# Designing a Minibinder against CcmA

A methionine lies at the centre of the site considered here on CcmA, a bacterial cell shape-determining protein. It belongs to one of two stretches of target strand whose backbones pair with a 69-residue minibinder. All structures and outcomes are computed, with each verdict on binding resting on a predicted interface rather than a measurement.

Target sequence: MFKKTDTSVAETSVKRSSSPAHTLISRDTEVIGDIHFSGELIIEGRVRGSIFAEDASESIVRVAEKGTVEGEIKAPSAVVNGLVQGNVHCSKHIELASKAIVVGDLHYNMIEMVLGSEVNGKLVHITAEEGGAPRLSDNTKPAEQLDLANSDTP

Starting binder: GYPNPPFDLENIRLEERPDYVVLRFRDGDDEYRIPFMRDSDSEWEYDENGRILRIRWNPFRETIRIEVD

Predicted structure:
Amino acid sequence: MFKKTDTSVAETSVKRSSSPAHTLISRDTEVIGDIHFSGELIIEGRVRGSIFAEDASESIVRVAEKGTVEGEIKAPSAVVNGLVQGNVHCSKHIELASKAIVVGDLHYNMIEMVLGSEVNGKLVHITAEEGGAPRLSDNTKPAEQLDLANSDTP
Amino acid sequence: GYPNPPFDLENIRLEERPDYVVLRFRDGDDEYRIPFMRDSDSEWEYDENGRILRIRWNPFRETIRIEVD
């Protein structure tokens, strides 16, 4: 009758839950050319080129306050707190923090804008096409809320 | 999607006032202003031809959320 009591083996195997890949372009770094990435990309420096996430659901690009991107961003999610000169295409979520400036169009599914952010261009909604089993929605809510600021009364 | 949104939201801005925050944007030559009470969670909806634009103000995060159904 044997038993192997393998106890106190190592506590050194503290597993950090597998975090997504993590890429930092630090403040004093300039990338010239396109970036293809998965996981989390943080831009504190300058990118002259476009940024493409390789997956459709989990990747996120973060443009820090001092970060700049001159080119297109295409990713499922983005958080912008710096300067983007180019179009942004995010199929899931865009957050514009208080220092964000985007010069170009934002293609969004859901966008949050913090007070202080700026967009010089259009917000263009993109539909999540694979989600709509029932595409017919006759249920239209009347949006007849009075808008005080735009009321033109003779 | 390639279908256009129900309307253009061009050059969107948030302007701070003592009692409210004003969301401004253009649609063509027209300019729109939507006030939100600064201290209240509130929502504005616009329905055009089966699409509903929803704009929600969160006073704690100081954010506007925009989505289309």

Initially, binder residues 8–12 run along target residues 119–123, while the binder's last strand, residues 62–68, follows target residues 108–115. The methionine, M113, lies between them. Each step edits the incumbent, the best design so far, and is compared with it.

1. In the D8V variant, predicted recognition of the target is better. D8, in the binder's first strand, forms a salt bridge with target K122, whereas valine packs against that lysine. Valine favours strands and can rest on lysine's hydrocarbon stem, which may outweigh an exposed charge pair. The pose also shifts, with binder I64 gaining side-chain contact with target M113 and binder L14 losing it. D8V is carried forward.

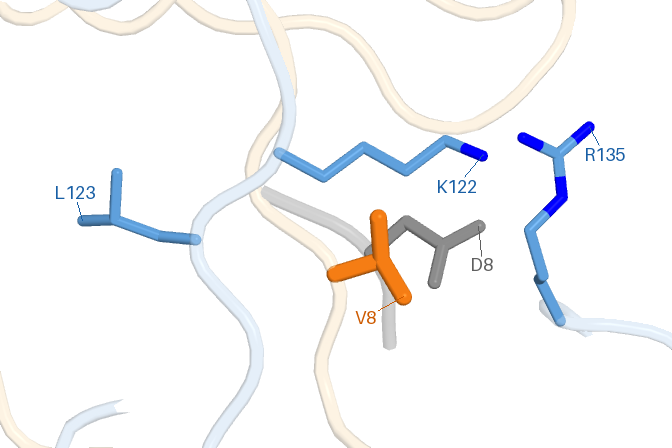
D8V beside target K122, L123 and R135, with the old side chain gray, the new one orange and target residues blue. The close-ups each come from a single predicted structure, whose polar contacts are dashed; the text follows the consensus of the predictions, so the two can differ.

2. For binding to the target, P5W+F7I is predicted to be detrimental. Both edits fall in the binder's opening loop. Position 5 has no stable target contact before or after, and I7, like F7, only grazes target L123 and H125, now brushing V124 too. The pose moves, perhaps because the loop's shape changes, but neither edit can be singled out.

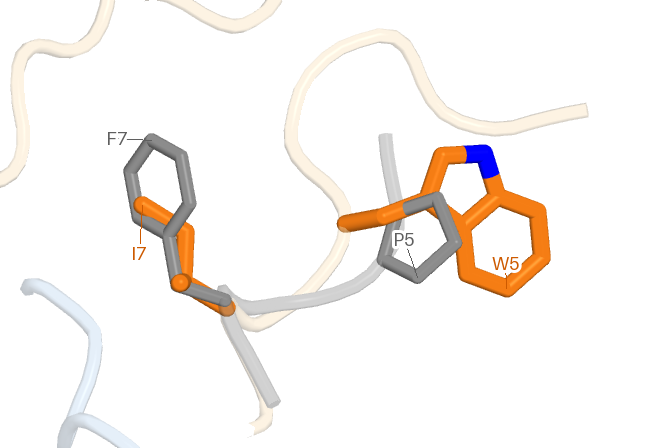
Close-up of the binder edits P5W and F7I.

3. If E31Q were made, binding would probably be about the same. Neither glutamate nor glutamine at this position in the fourth strand engages the target consistently. Despite a shift in pose, the charge appears dispensable, and the incumbent stays.

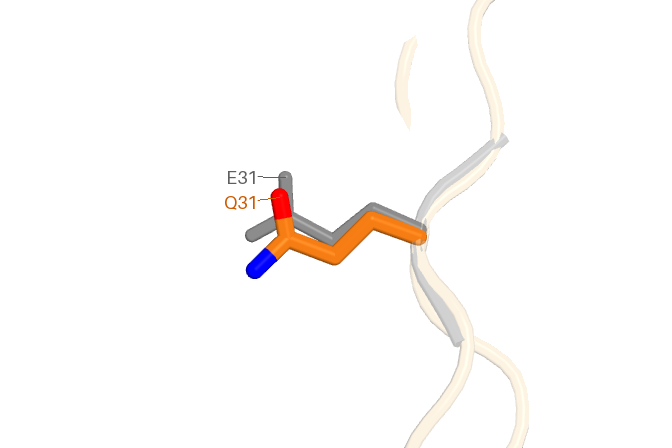
Close-up of the binder edit E31Q.

4. The edits D27W+I66L leave the binder's predicted hold far looser. D27, in the third strand, has no stable target contact, but I66 in the last strand packs against target Y108 and I111 and hydrogen-bonds to the I111 backbone. The variant cannot be placed reliably. Leucine's different branching may fit this surface poorly, though the bulky tryptophan could also be responsible.

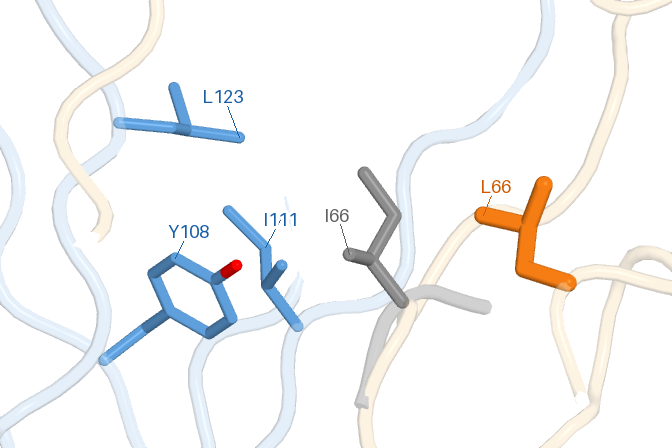
I66L with target Y108, I111 and L123.

5. With R13Y+E67R, modelled recognition is much poorer. In the incumbent, R13 of the second strand has no lasting contact, and E67 of the last strand merely skims target N109 and M110. No trustworthy complex emerges, and such faint contacts explain neither the loss nor which edit causes it.

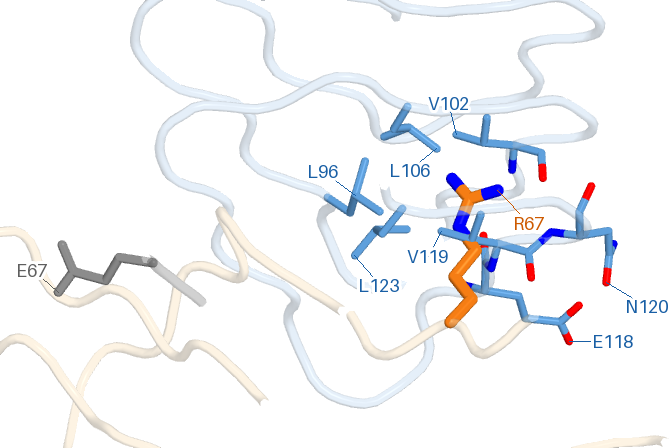
E67R with target residues including E118, V119, N120 and L123.

6. P35I is predicted to be severely detrimental to binding. P35, in the fourth strand, lies against L148 in the target's C-terminal tail, and the variant has no dependable pose. Isoleucine could also offer a nonpolar contact, so proline's restraint on the binder's backbone may be what matters.

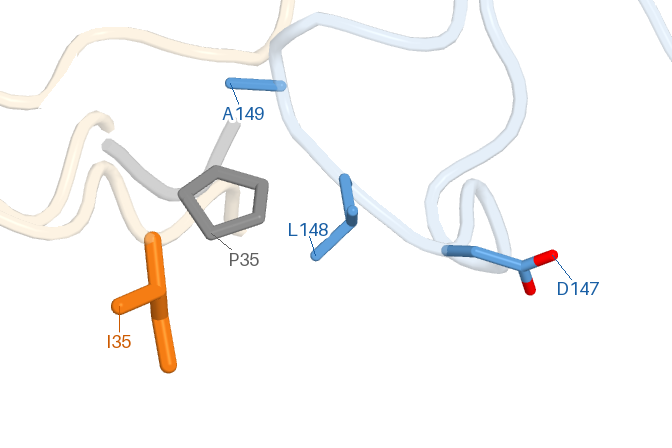
P35I with target D147, L148 and A149.

7. Making L14V+S40R would probably compromise binding. In the second strand, L14 packs against target L115; V14 keeps this, reaches M113 and adds backbone hydrogen bonds to G116 and S117. Loop position 40 engages the target in neither form. As the pose shifts, binder R13 meets target E118, but binder T63 and I64 both lose their packing on M113. That loss may outweigh the new bonds, although the two edits are not separated.

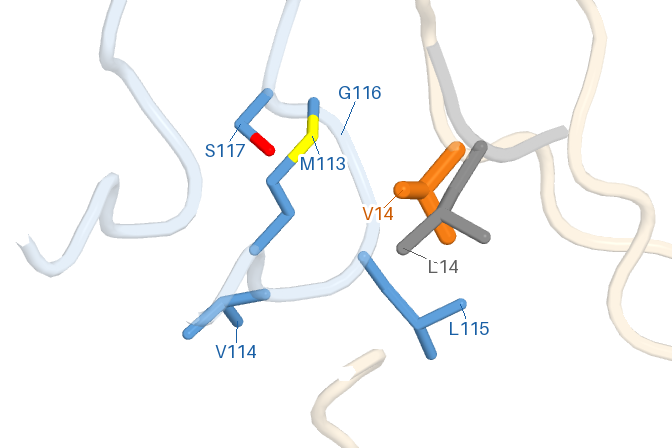
L14V with target M113, V114, L115, G116 and S117.

8. F7S loosens the computed hold sharply. The phenylalanine makes only glancing contact with target L123 and H125, yet with serine the binder's placement becomes uncertain. These contacts hardly account for the effect; a large nonpolar side chain may help organise the opening loop.

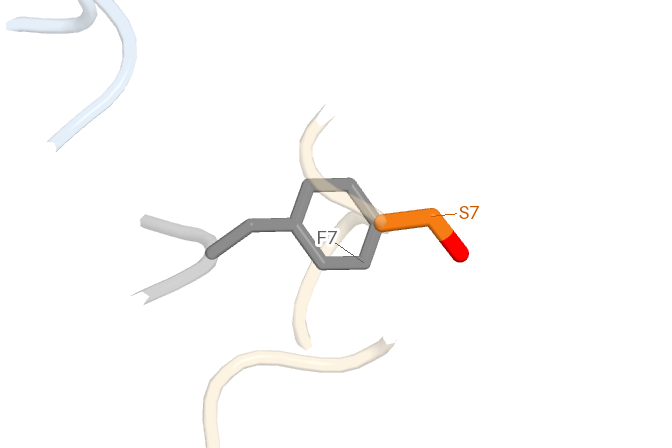
Close-up of the binder edit F7S.

9. In the N11L+P35Y variant, recognition is expected to be far poorer. Loop residue N11 bonds to the backbone of target G121 through both its main chain and its side chain, and leucine cannot supply the latter bond. Tyrosine replaces the proline that rests on target L148. No reliable pose remains, but since P35I fares similarly alone, the need for asparagine is not established.

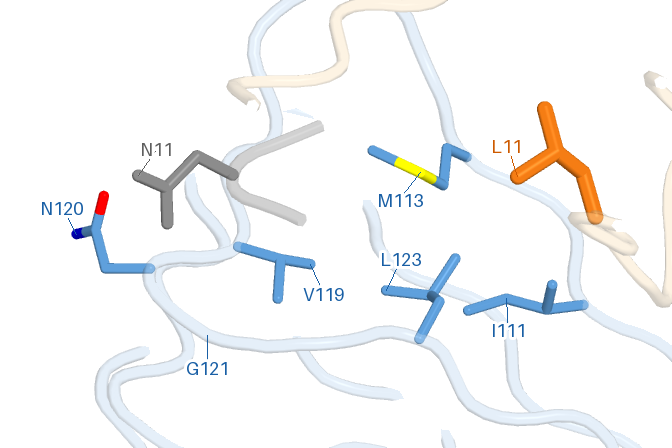
N11L with target residues including V119, N120 and G121.

10. For binding, E16K+E45F is strongly detrimental in the prediction. E16, in the second strand, packs against target L115, while E45, in the fifth, has no stable contact. The variant yields no credible arrangement. Lysine retains a hydrocarbon stem, so lost packing is not an obvious explanation, and either the charge reversal or the new aromatic ring could contribute.

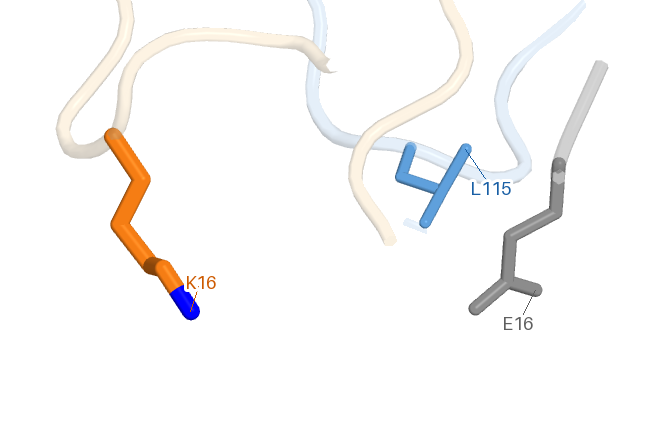
E16K beside target L115.

11. If P6A were made, binding would probably be greatly compromised. P6 only brushes target H125, yet the alanine variant cannot be positioned with confidence. The contact says little here, but proline may stiffen the loop leading into the first strand.

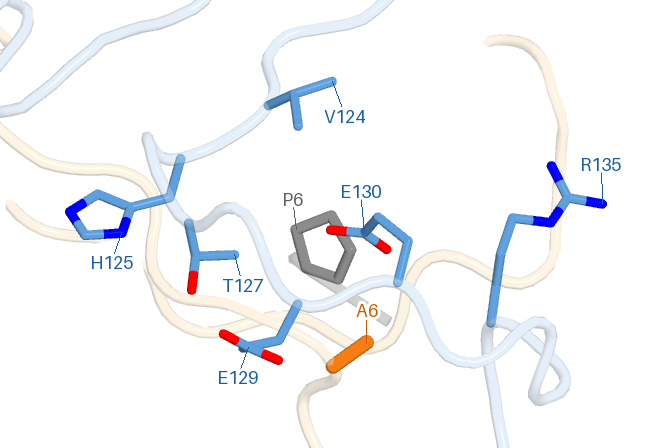
P6A with target residues including V124, H125 and T127.

12. E45R leaves the predicted hold neither appreciably tighter nor looser. The pose shifts, but this fifth-strand position stays out of regular contact with the target. Its tolerance of a charge reversal suggests that losing E45's negative charge does not by itself explain step 10. The incumbent is retained.

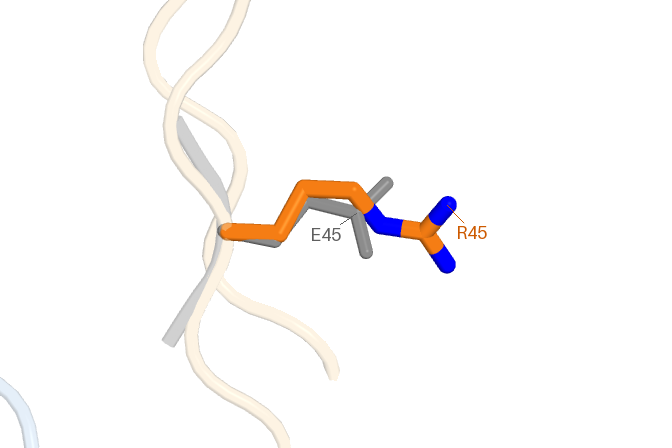
Close-up of the binder edit E45R.

13. The W44A variant shows much poorer modelled recognition. W44, also in the fifth strand, lightly touches target L146, and alanine has no stable contact. In the shifted pose, binder R13 gains packing and a salt bridge with target E118, which fail to compensate. Removing so large a ring may disturb the binder's own fold.

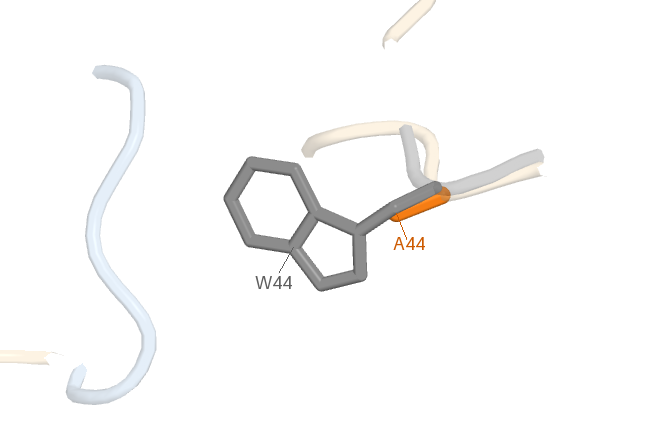
Close-up of the binder edit W44A.

14. I12A is predicted to be roughly neutral for binding. From its loop, I12 contacts target M113, V119 and L123. Alanine gives up V119 but keeps the other two as the pose adjusts, so this hydrophobic patch seems not to require a large side chain. The edit is not carried forward.

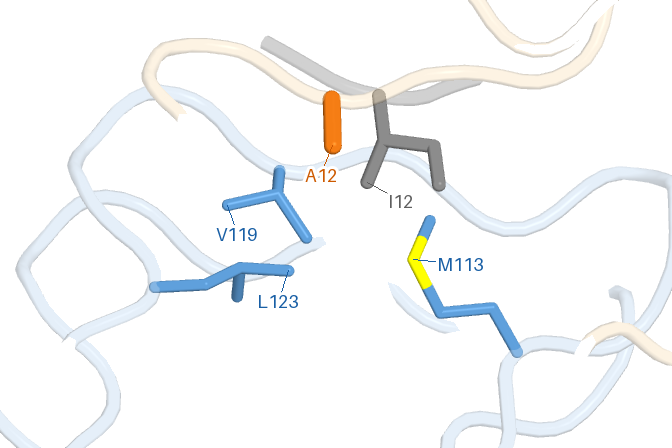
I12A with target M113, V119 and L123.

15. Introducing I66T would probably weaken binding severely. Isoleucine's packing against target Y108 and I111 and its backbone pairing give way to an unresolved pose. Threonine keeps the β-branch but is smaller and polar, which plausibly suits this nonpolar surface badly. Together with step 4, this suggests a need for both hydrophobicity and a particular shape, although leucine is not tested alone.

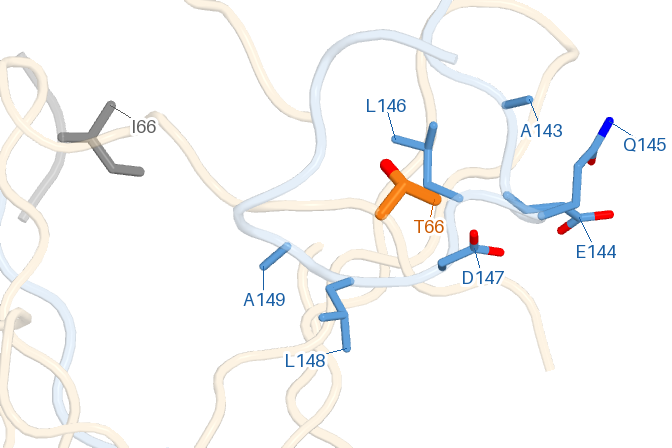
I66T with target tail residues A143 through A149.

16. With E16D, the expected hold is far looser. The glutamate rests against target L115, and the aspartate variant has no convincing pose. Charge is conserved, so the shorter reach or aspartate's poorer fit to strands may be responsible. The longer lysine in step 10 also accompanies a loss, so length alone may not suffice.

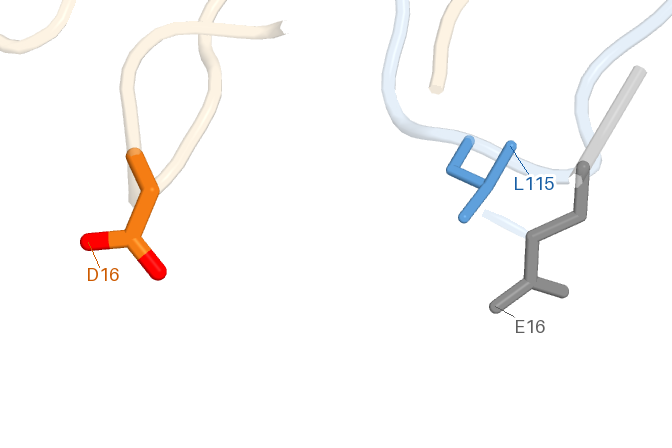
E16D beside target L115.

17. In the L9D+V21I variant, predicted recognition is much poorer. First-strand L9 packs against target L123 and pairs with its backbone, whereas aspartate only skims G121, K122 and L123. In the third strand, I21 firms up valine's faint contact with target L115. The shifted binder regains L14's contact with M113, but loses N11's side-chain bond to G121, E16's packing on L115 and I64's on M113. A charge beside a hydrophobic patch is the likelier cause, though it is not isolated.

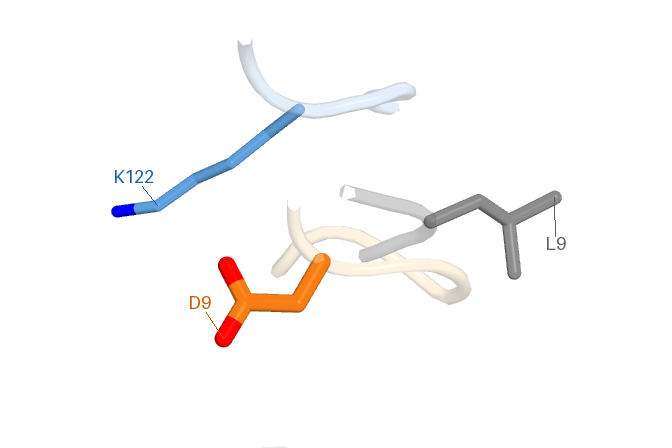
L9D beside target K122.

18. V8H+Y32F is computed to be detrimental to binding. Histidine loses valine's packing against target K122, and in the fourth strand phenylalanine loses tyrosine's slight contact with target P142. The pose moves and binder I64 no longer packs on target M113. The reversal of step 1's gains points to position 8, without excluding Y32F.

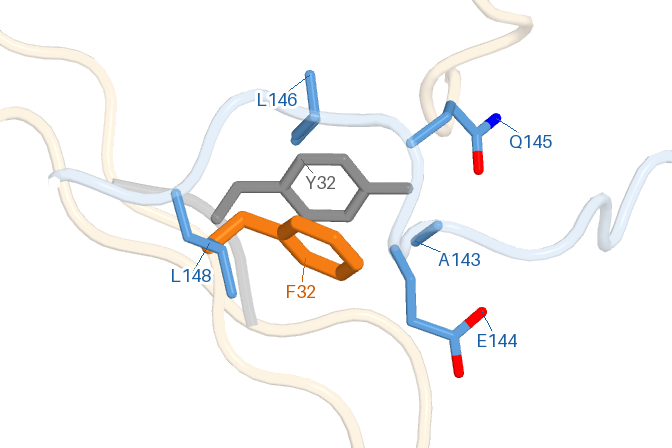
Y32F with target A143, E144, Q145, L146 and L148.

19. If I12V+Y46K were made, binding would probably be improved. V12 keeps target M113 and L123 while releasing V119, and K46, in the fifth strand, gives up tyrosine's packing against target P142. In the new pose, binder F7 forms a backbone hydrogen bond with target H125 and binder V8 also packs against V124. This extended pairing may explain the gain, though neither edit can be credited alone. Both are carried forward.

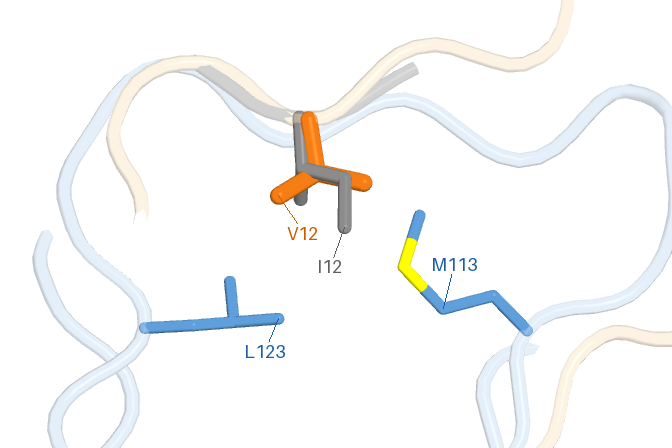
I12V with target M113 and L123.

The best design overall is D8V+I12V+Y46K, which has a confidently modelled interface and is predicted to bind better than the starting binder.

Final binder: GYPNPPFVLENVRLEERPDYVVLRFRDGDDEYRIPFMRDSDSEWEKDENGRILRIRWNPFRETIRIEVD

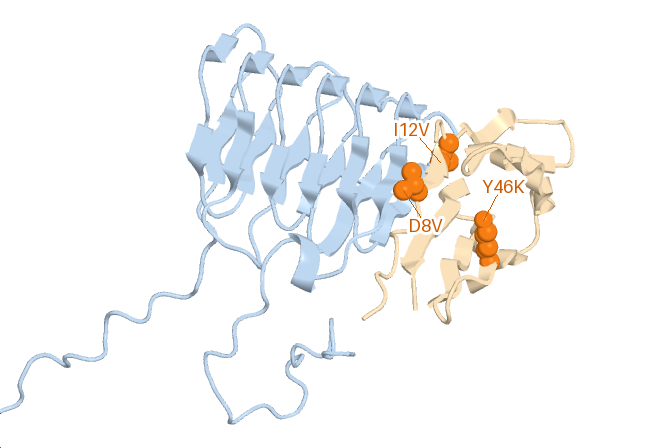
The final complex, with the target pale blue, the binder pale orange and the side chains that differ from the start shown as orange spheres.

The predictions favour a binder that pairs its backbone with both target stretches: F7, L9 and N11 with target H125, L123 and G121, and E62, I64 and I66 with target L115, M113 and I111. Over this framework they favour valine at binder position 8 against target K122 and V124, a hydrophobic residue at 9, and a modest nonpolar side chain at 12 against M113 and L123. Isoleucine is favoured at 66 against target Y108 and I111, glutamate at 16 against L115, and continued packing of binder T63 and I64 on M113. Binder R61 supplies a salt bridge to target E112, although its importance is untested.

The predictions disfavour placing polar or charged side chains at binder positions 9 and 66, shortening E16, and trading packing on target M113 for peripheral contacts. They also argue for keeping binder P6, F7, P35 and W44, which may support the binder's shape more than their limited contacts suggest. Positions 31 and 45 tolerate the charge changes tried alone, but with no predicted gain.